Side-chain swaps in a minibinder against a pyridoxamine 5'-phosphate oxidase family protein

The target was a pyridoxamine 5'-phosphate oxidase family protein from Streptomycetaceae, possibly a single domain of it, and the binder was a 78-residue miniprotein. Every structure and every change in binding described here was computed, not measured.

Target sequence: MTLRAEHLDRGSALDLLAFARTGRVIYTVAAMPAVWPSRFHVAAGGDVLLQTPADSGLAQAIGGTLVAFEADDVGRSDGTGWCVTLLGRAMVGAEDPATGTVEIRILPESVHGRRFALPAVA

Starting design: SVQPYFEAAFRLLLLRYEKGEFTEEQLKRQVRYLLKRHREIFGDEDAIEDFIAFIEDESDGVVTVRREGDDFVVTVSH

Folding the sequences together gives this model.
Amino acid sequence: MTLRAEHLDRGSALDLLAFARTGRVIYTVAAMPAVWPSRFHVAAGGDVLLQTPADSGLAQAIGGTLVAFEADDVGRSDGTGWCVTLLGRAMVGAEDPATGTVEIRILPESVHGRRFALPAVA
Amino acid sequence: SVQPYFEAAFRLLLLRYEKGEFTEEQLKRQVRYLLKRHREIFGDEDAIEDFIAFIEDESDGVVTVRREGDDFVVTVSH
């Protein structure tokens, strides 16, 4: 069984990303890649929004830096699904005193999406 | 095919290098780390060759990887 991988334009990739509910921030700490899984949503205009405790290692490390964000749906047994990765600056908002969390906003500079589909059956 | 995490990680490293946030030596170190990490997690020689091919293609040959036994030698041109 051979899957077809199709590159998606920015708009199609952001539409898939907006459908997902969990993803992962990929960033650097002391020049080493690190990963932070999180729930998120996509704002009007395409920015990725997530919340994390204000005292978390993520919130302390990433303000103003370039990060990557990735979400996917690739756990299917036949290998079909999609993945979306974006790169952009992460901005850390003010702490919400009621919850002790900050909002992180990732402003996408580039977006890369792929869909994995089964070939049409002849 | 390459796991989406490793693709995203390399794209981030390359972009930071292109924007002047990393030296050439920092980029080499980071790419070697990703390659070693990939091998530790998957232990799959076909998968790591796919990742090497991705690195070379995504960077348009600016970053290349040569294997010497169990080691990775990373070169950044320019």
């Amino acid at each position: 069984m051979t899957l077809r991988a199709e590159h998606l334009d920015r708009g199609s990739a952001l539409d898939l990303l907006a459908f997902a509910r969990t993803g992962r921030v990929i960033y650097t700490v002391a020049a080493m890649p690190a990963v932070w899984p999180s729930r998120f949503h996509v704002a009007a205009g395409g920015d990725v929004l997530l919340q994390t405790p204000a005292d978390s290692g993520l919130a302390q490390a990433i303000g103003g830096t370039l990060v990557a964000f990735e979400a996917d749906d690739v756990g299917r047994s036949d290998g079909t699904g999609w993945c979306v990765t974006l790169l952009g600056r992460a901005m850390v908002g003010a702490e919400d005193p009621a919850t002790g969390t900050v909002e992180i906003r990732i402003l996408p500079e580039s977006v890369h999406g792929r869909r994995f589909a089964l070939p049409a059956v002849a | 095919s390459v796991q989406p995490y490793f693709e995203a990680a390399f794209r981030l490293l390359l972009l930071r290098y292109e924007k002047g946030e990393f030296t050439e030596e920092q980029l080499k170190r980071q790419v070697r780390y990703l390659l070693k990490r990939h091998r530790e997690i998957f232990g799959d020689e076909d998968a790591i060759e796919d990742f090497i091919a991705f690195i070379e293609d995504e960077s348009d040959g600016v970053v290349t990887v040569r294997r010497e036994g169990d080691d990775f030698v990373v070169t950044v041109s320019h």

The starting design laid its first helix across the target's strands. Binder Y5 rested on target I26 and V35, binder R11 on target L87 and H112, and binder L12 and L15 on a largely nonpolar patch around target L66. Binder E7, K19 and E21 formed salt bridges with target R114, E109 and R89, respectively. From the second helix, binder Q30 and Y33 met the target's A31 to P33 stretch. Each swap below is a change in the binder.

Design 1. P4K+L12V changed the first helix, where P4 had rested against target E70 and C83, and L12 against target I26, Y27, L66 and V67. The pair was expected to reduce affinity, and no reliable binding mode emerged. Valine is shorter than leucine and may have left the nonpolar patch underfilled, but the lysine could also have been responsible.

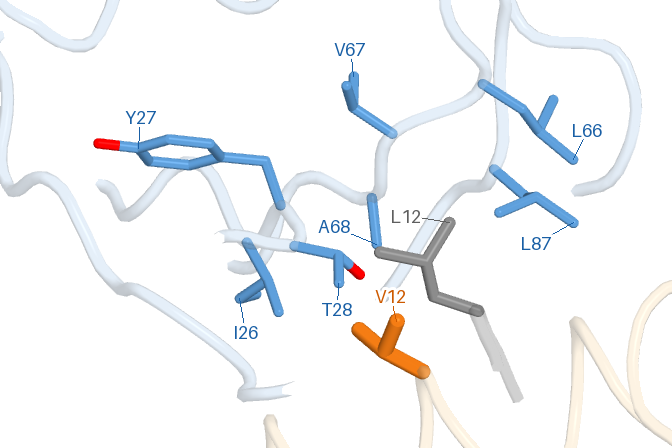
L12V near target I26, Y27, L66 and V67, with the old side chain in gray, the new one in orange and target residues in blue. Dashes in these pictures mark polar contacts in a single prediction; the text counts only contacts that most of the models share.

Design 2. R16E reversed the charge of a first-helix residue that had hydrogen-bonded to target T28 and leaned on target L66. This design underperformed the start in silico, and its placement was uncertain. Glutamate has less hydrocarbon to offer than arginine and probably brought its charge too near the nonpolar L66.

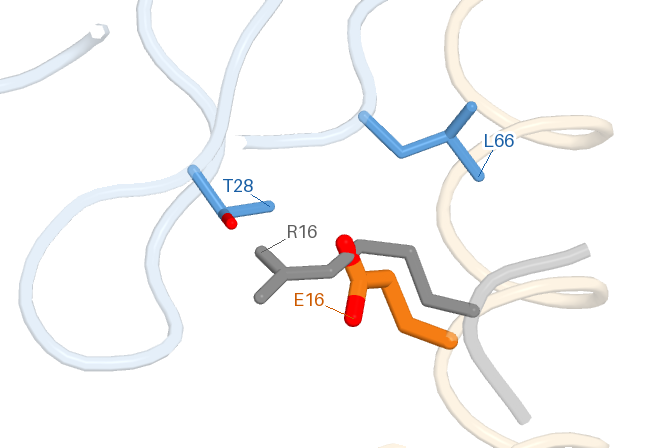
R16E beside target T28 and L66.

Design 3. A8F+Q30Y put an aromatic ring on each helix. A8 had only grazed target I26, A68, T85 and L87, while Q30 had touched target A31 and hydrogen-bonded to its backbone. The result was expected to be a weaker binder and could not be positioned with confidence. Either ring may have been too bulky for its site.

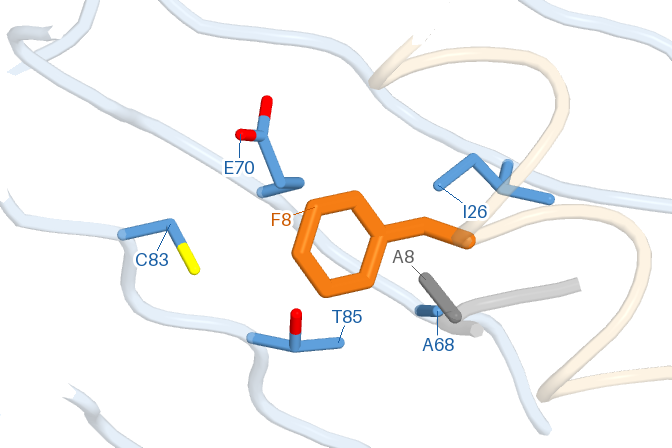
A8F among target I26, A68, E70, C83 and T85.

Design 4. K19M replaced a lysine at the end of the first helix that had lain against target L66 and paired with target E109. The swap was expected to hurt, and the complex was left poorly defined. Methionine can imitate lysine's hydrocarbon stem but not its charged tip, so losing the salt bridge was the likely cost.

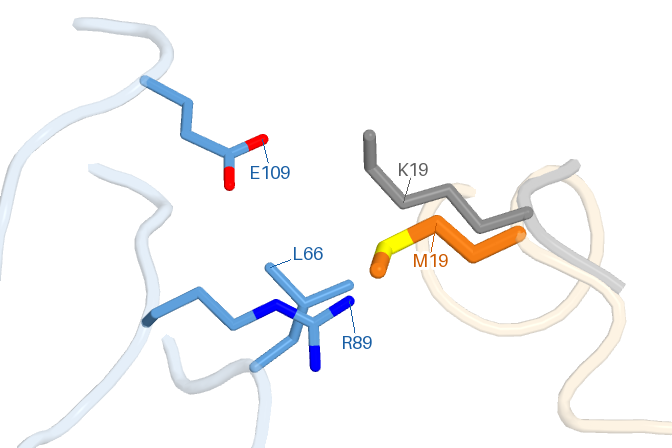
K19M, laid onto the earlier design's pose, near target L66, R89 and E109.

Design 5. E7D+K19N shortened two first-helix residues: E7, the partner of target R114, and K19, which had met target L66 and E109. Together they were expected to reduce affinity, with no dependable pose to inspect. Aspartate kept the charge with less reach, and asparagine gave up both, so either salt bridge might have been the deciding loss.

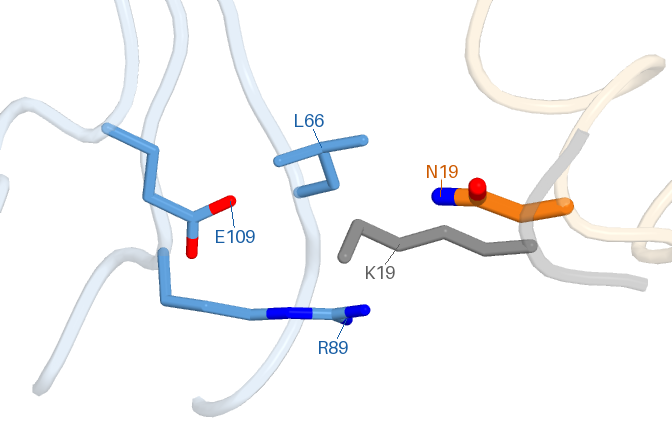
K19N near target L66, R89 and E109.

Design 6. E7A, on its own, trimmed the glutamate that had paired with target R114 to a methyl group. A weaker binder was expected, and the model did not settle on a convincing complex. Alanine suits helices well, which pointed to the missing charge pair rather than a damaged fold.

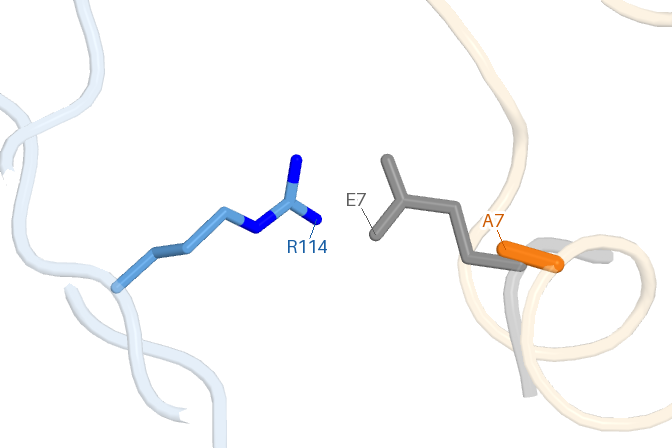
E7A opposite target R114.

Design 7. E7M+E21Q neutralized two acids, E7 facing target R114 and E21, in the loop between the helices, facing target R89. The design underperformed in silico, and its position on the target was doubtful. Both new side chains had similar length to glutamate, suggesting that charge mattered at one or both sites. The starting design remained the best design so far.

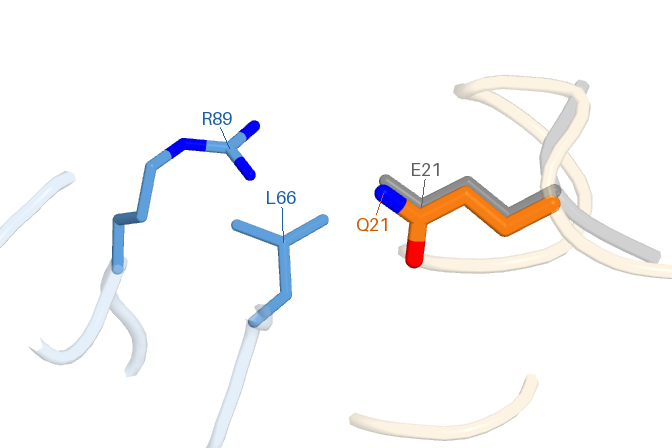
E21Q near target L66 and R89.

Design 8. L15M+R16L altered neighbors on the first helix. L15 had sat against target L66 and L87, and R16 had touched target L66 while hydrogen-bonding to target T28. This pair was expected to enhance affinity and was carried forward as the best design so far. M15 kept leucine's partners, L16 stayed on L66 without the hydrogen bond, and binder F22 came into contact with target A31. A more nonpolar cover for L66 plausibly outweighed the lost bond, though neither swap could be credited separately.

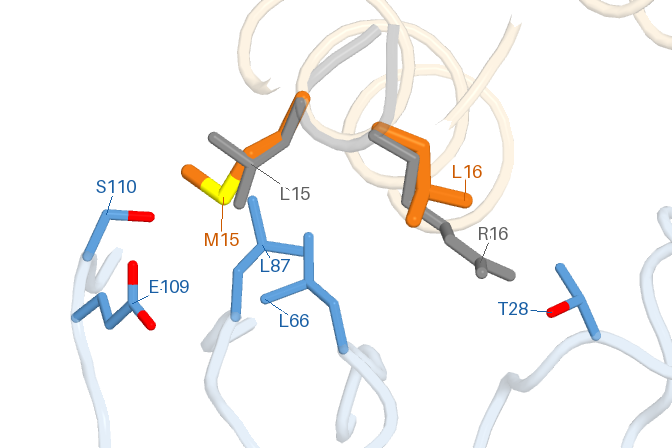
L15M+R16L with target T28, L66, L87, E109 and S110.

Design 9. L16S put a small polar residue in place of the leucine now resting on target L66. Relative to design 8, it was expected to hurt. Serine hardly reached L66, so it probably left exposed the nonpolar surface that leucine had covered.

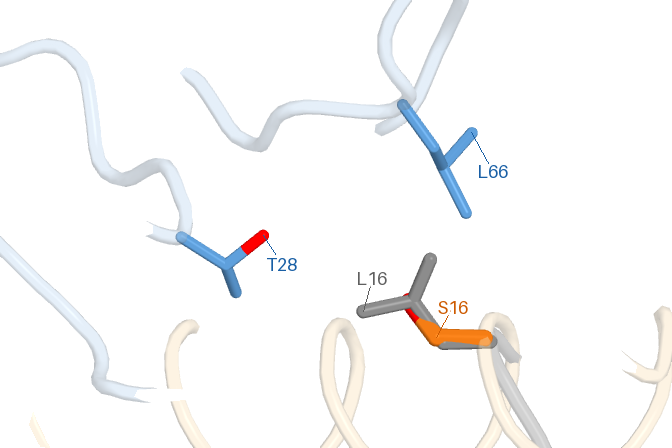
L16S beside target T28 and L66.

Design 10. L12M changed the leucine in the middle of the first helix, which in design 8 touched target I26, Y27, L66, V67 and L87. It was expected to be a much weaker binder, and no trustworthy arrangement was found. Since methionine is also nonpolar and similar in volume, the site appeared to depend on leucine's branched shape.

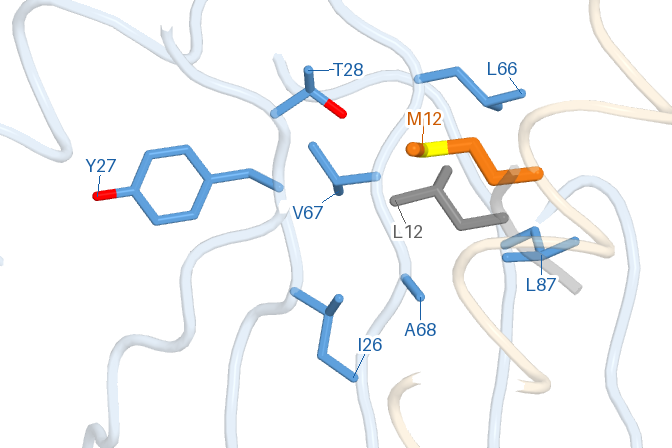
L12M among target I26, Y27, L66, V67 and L87.

Design 11. E7K placed a positive charge where glutamate had formed the salt bridge to target R114. Affinity was expected to be sharply reduced, and the binder's placement became unreliable. Lysine would trade attraction for repulsion, consistent with the earlier signs that R114 favored an acidic partner.

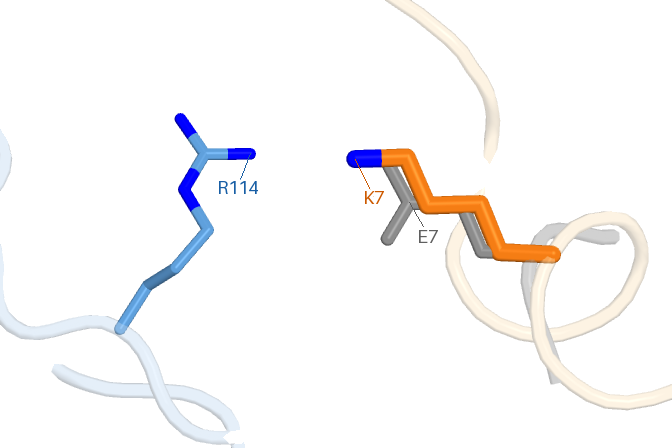
E7K opposite target R114.

Design 12. L16F exchanged the leucine on target L66 for a larger, aromatic side chain. It underperformed design 8 by a wide margin in silico and yielded no credible complex. Being nonpolar was apparently not enough here, and the broad, rigid ring may not have fitted beside L66.

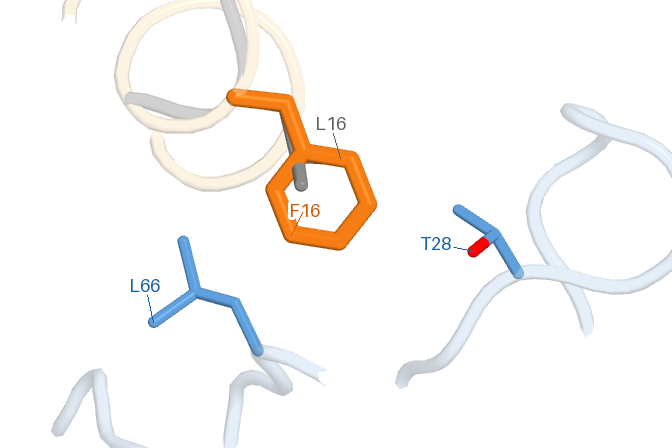
L16F, laid onto the earlier design's pose, beside target T28 and L66.

Design 13. E21D+Y33S shortened the loop acid that had paired with target R89 and removed the second-helix ring that had lain on target M32. The combination was expected to hurt badly, with the pose left in doubt. Aspartate may have fallen short of R89, serine may have uncovered M32, or both.

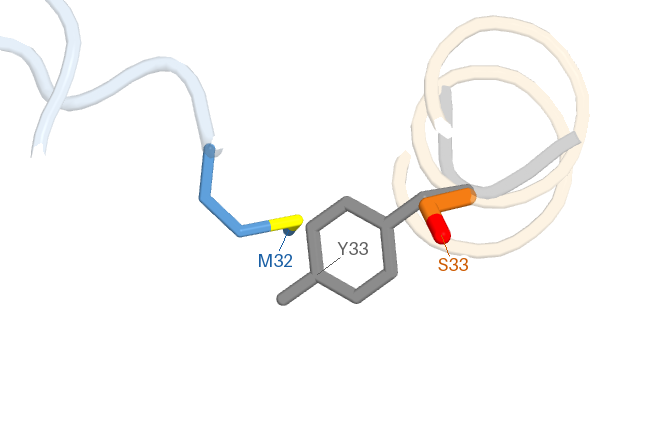
Y33S next to target M32.

Design 14. E21Y, as a single swap, gave the loop an aromatic residue in place of the glutamate bridging to target R89. A far weaker binder was expected, and it could not be placed reliably. Tyrosine can stack against arginine, but that seemed a poor substitute for the charge pair, and its bulk may have added to the cost.

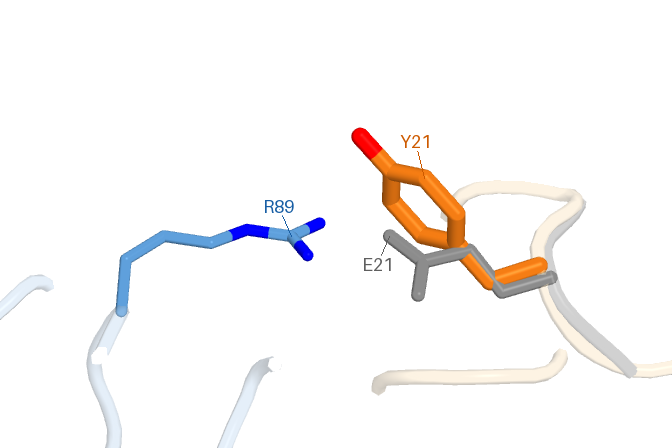
E21Y, laid onto the earlier design's pose, near target R89.

Design 15. L16I replaced the leucine against target L66 with its isomer, which branches closer to the backbone. The swap was expected to help, and this became the best design so far, retaining M15. I16 still touched L66. Binder M15 now reached target E109 and binder Y33 reached target P33, while binder L12 lost target Y27 and binder F22 lost target A31. These mixed changes did not clearly explain the gain, though isoleucine may have seated the helix a little differently.

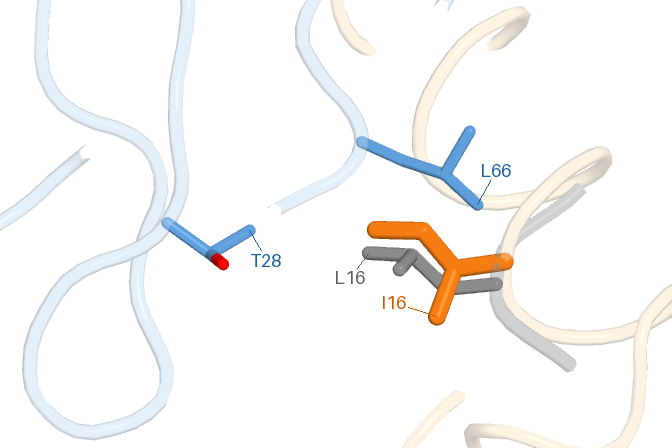
L16I beside target T28 and L66.

Design 16. Q30S shortened a second-helix glutamine that in design 15 touched target A31 and M32 and hydrogen-bonded to the backbone of A31. It was expected to enhance affinity greatly, and it joined M15 and I16 in the best design so far. Serine kept the backbone hydrogen bond while giving up glutamine's other contacts. Binder F22 and Q26 both met target A31, and binder L12 regained target Y27. Making the same bond with a shorter side chain probably let the binder settle closer to this target loop.

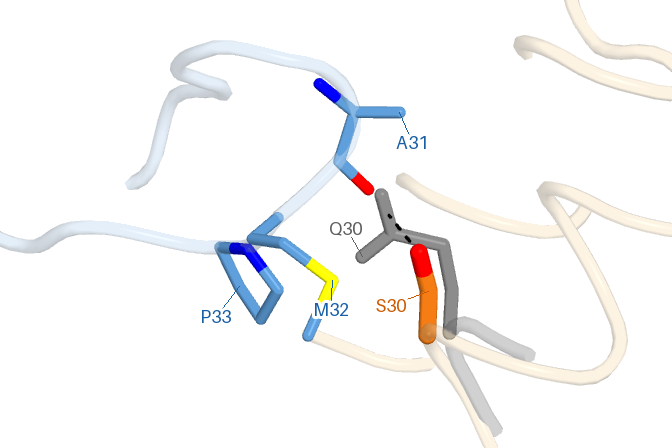
Q30S with target A31, M32 and P33.

Design 17. A8Y enlarged the first-helix alanine, which in design 16 sat against target E70 and T85. In silico, it strongly underperformed that design. Tyrosine kept those partners, reached target I26 and hydrogen-bonded to T85, but binder P4 lost target D72 and C83, and binder E7 lost its salt bridge to target R114. The ring likely wedged the start of the helix away from the target, costing more than its own contacts supplied.

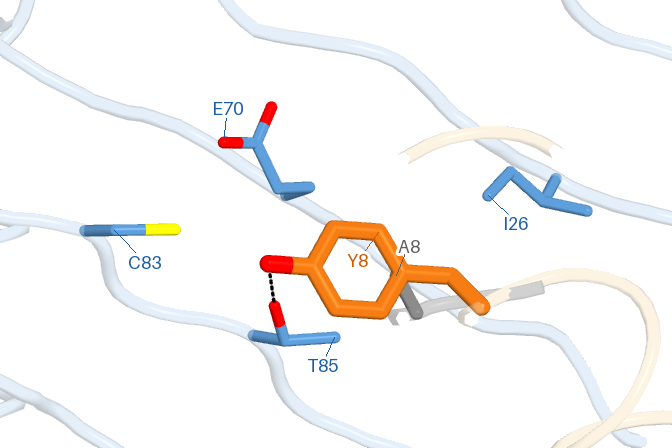
A8Y among target I26, E70, C83 and T85.

The best design overall was design 16, which differed from the start by L15M+R16I+Q30S. It was expected to be a much stronger binder than the starting design, and its interface was predicted with confidence.

Final design: SVQPYFEAAFRLLLMIYEKGEFTEEQLKRSVRYLLKRHREIFGDEDAIEDFIAFIEDESDGVVTVRREGDDFVVTVSH

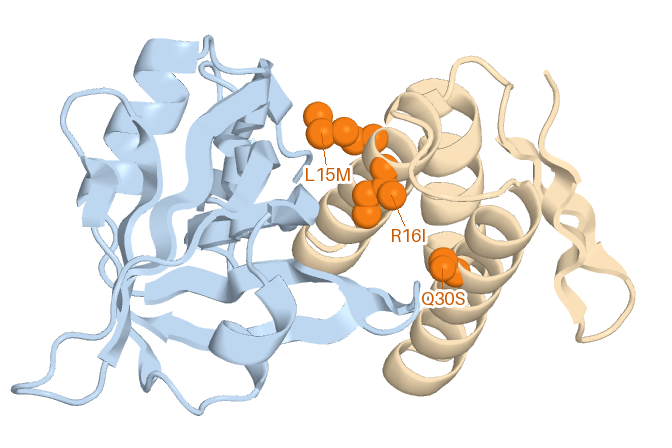
The whole final complex, with the target in pale blue, the binder in pale orange and the side chains that differ from the start as orange spheres.

For this target, the predictions favored a first helix with closely fitted nonpolar side chains over target I26, L66 and L87. Binder position 12 suited leucine, and position 16 suited a medium-sized aliphatic residue, isoleucine ahead of leucine. Methionine was accommodated at 15, although it was never tested alone. Around this patch they favored complementary charges: binder E7 for target R114, binder K19 for target E109 and binder E21 for target R89.

The predictions also favored small residues at two spots, alanine at binder position 8 and serine at 30, where it could hydrogen-bond to the backbone of target A31. Binder P4, Y5, R11, F22, Q26, Y33 and L34 completed the modelled interface, but their individual needs were not established. The changes to avoid, by these predictions, were removing or reversing the salt-bridge charges, methionine at 12, an acidic, small polar or aromatic residue at 16, and a bulky ring at 8, even one that makes new contacts of its own.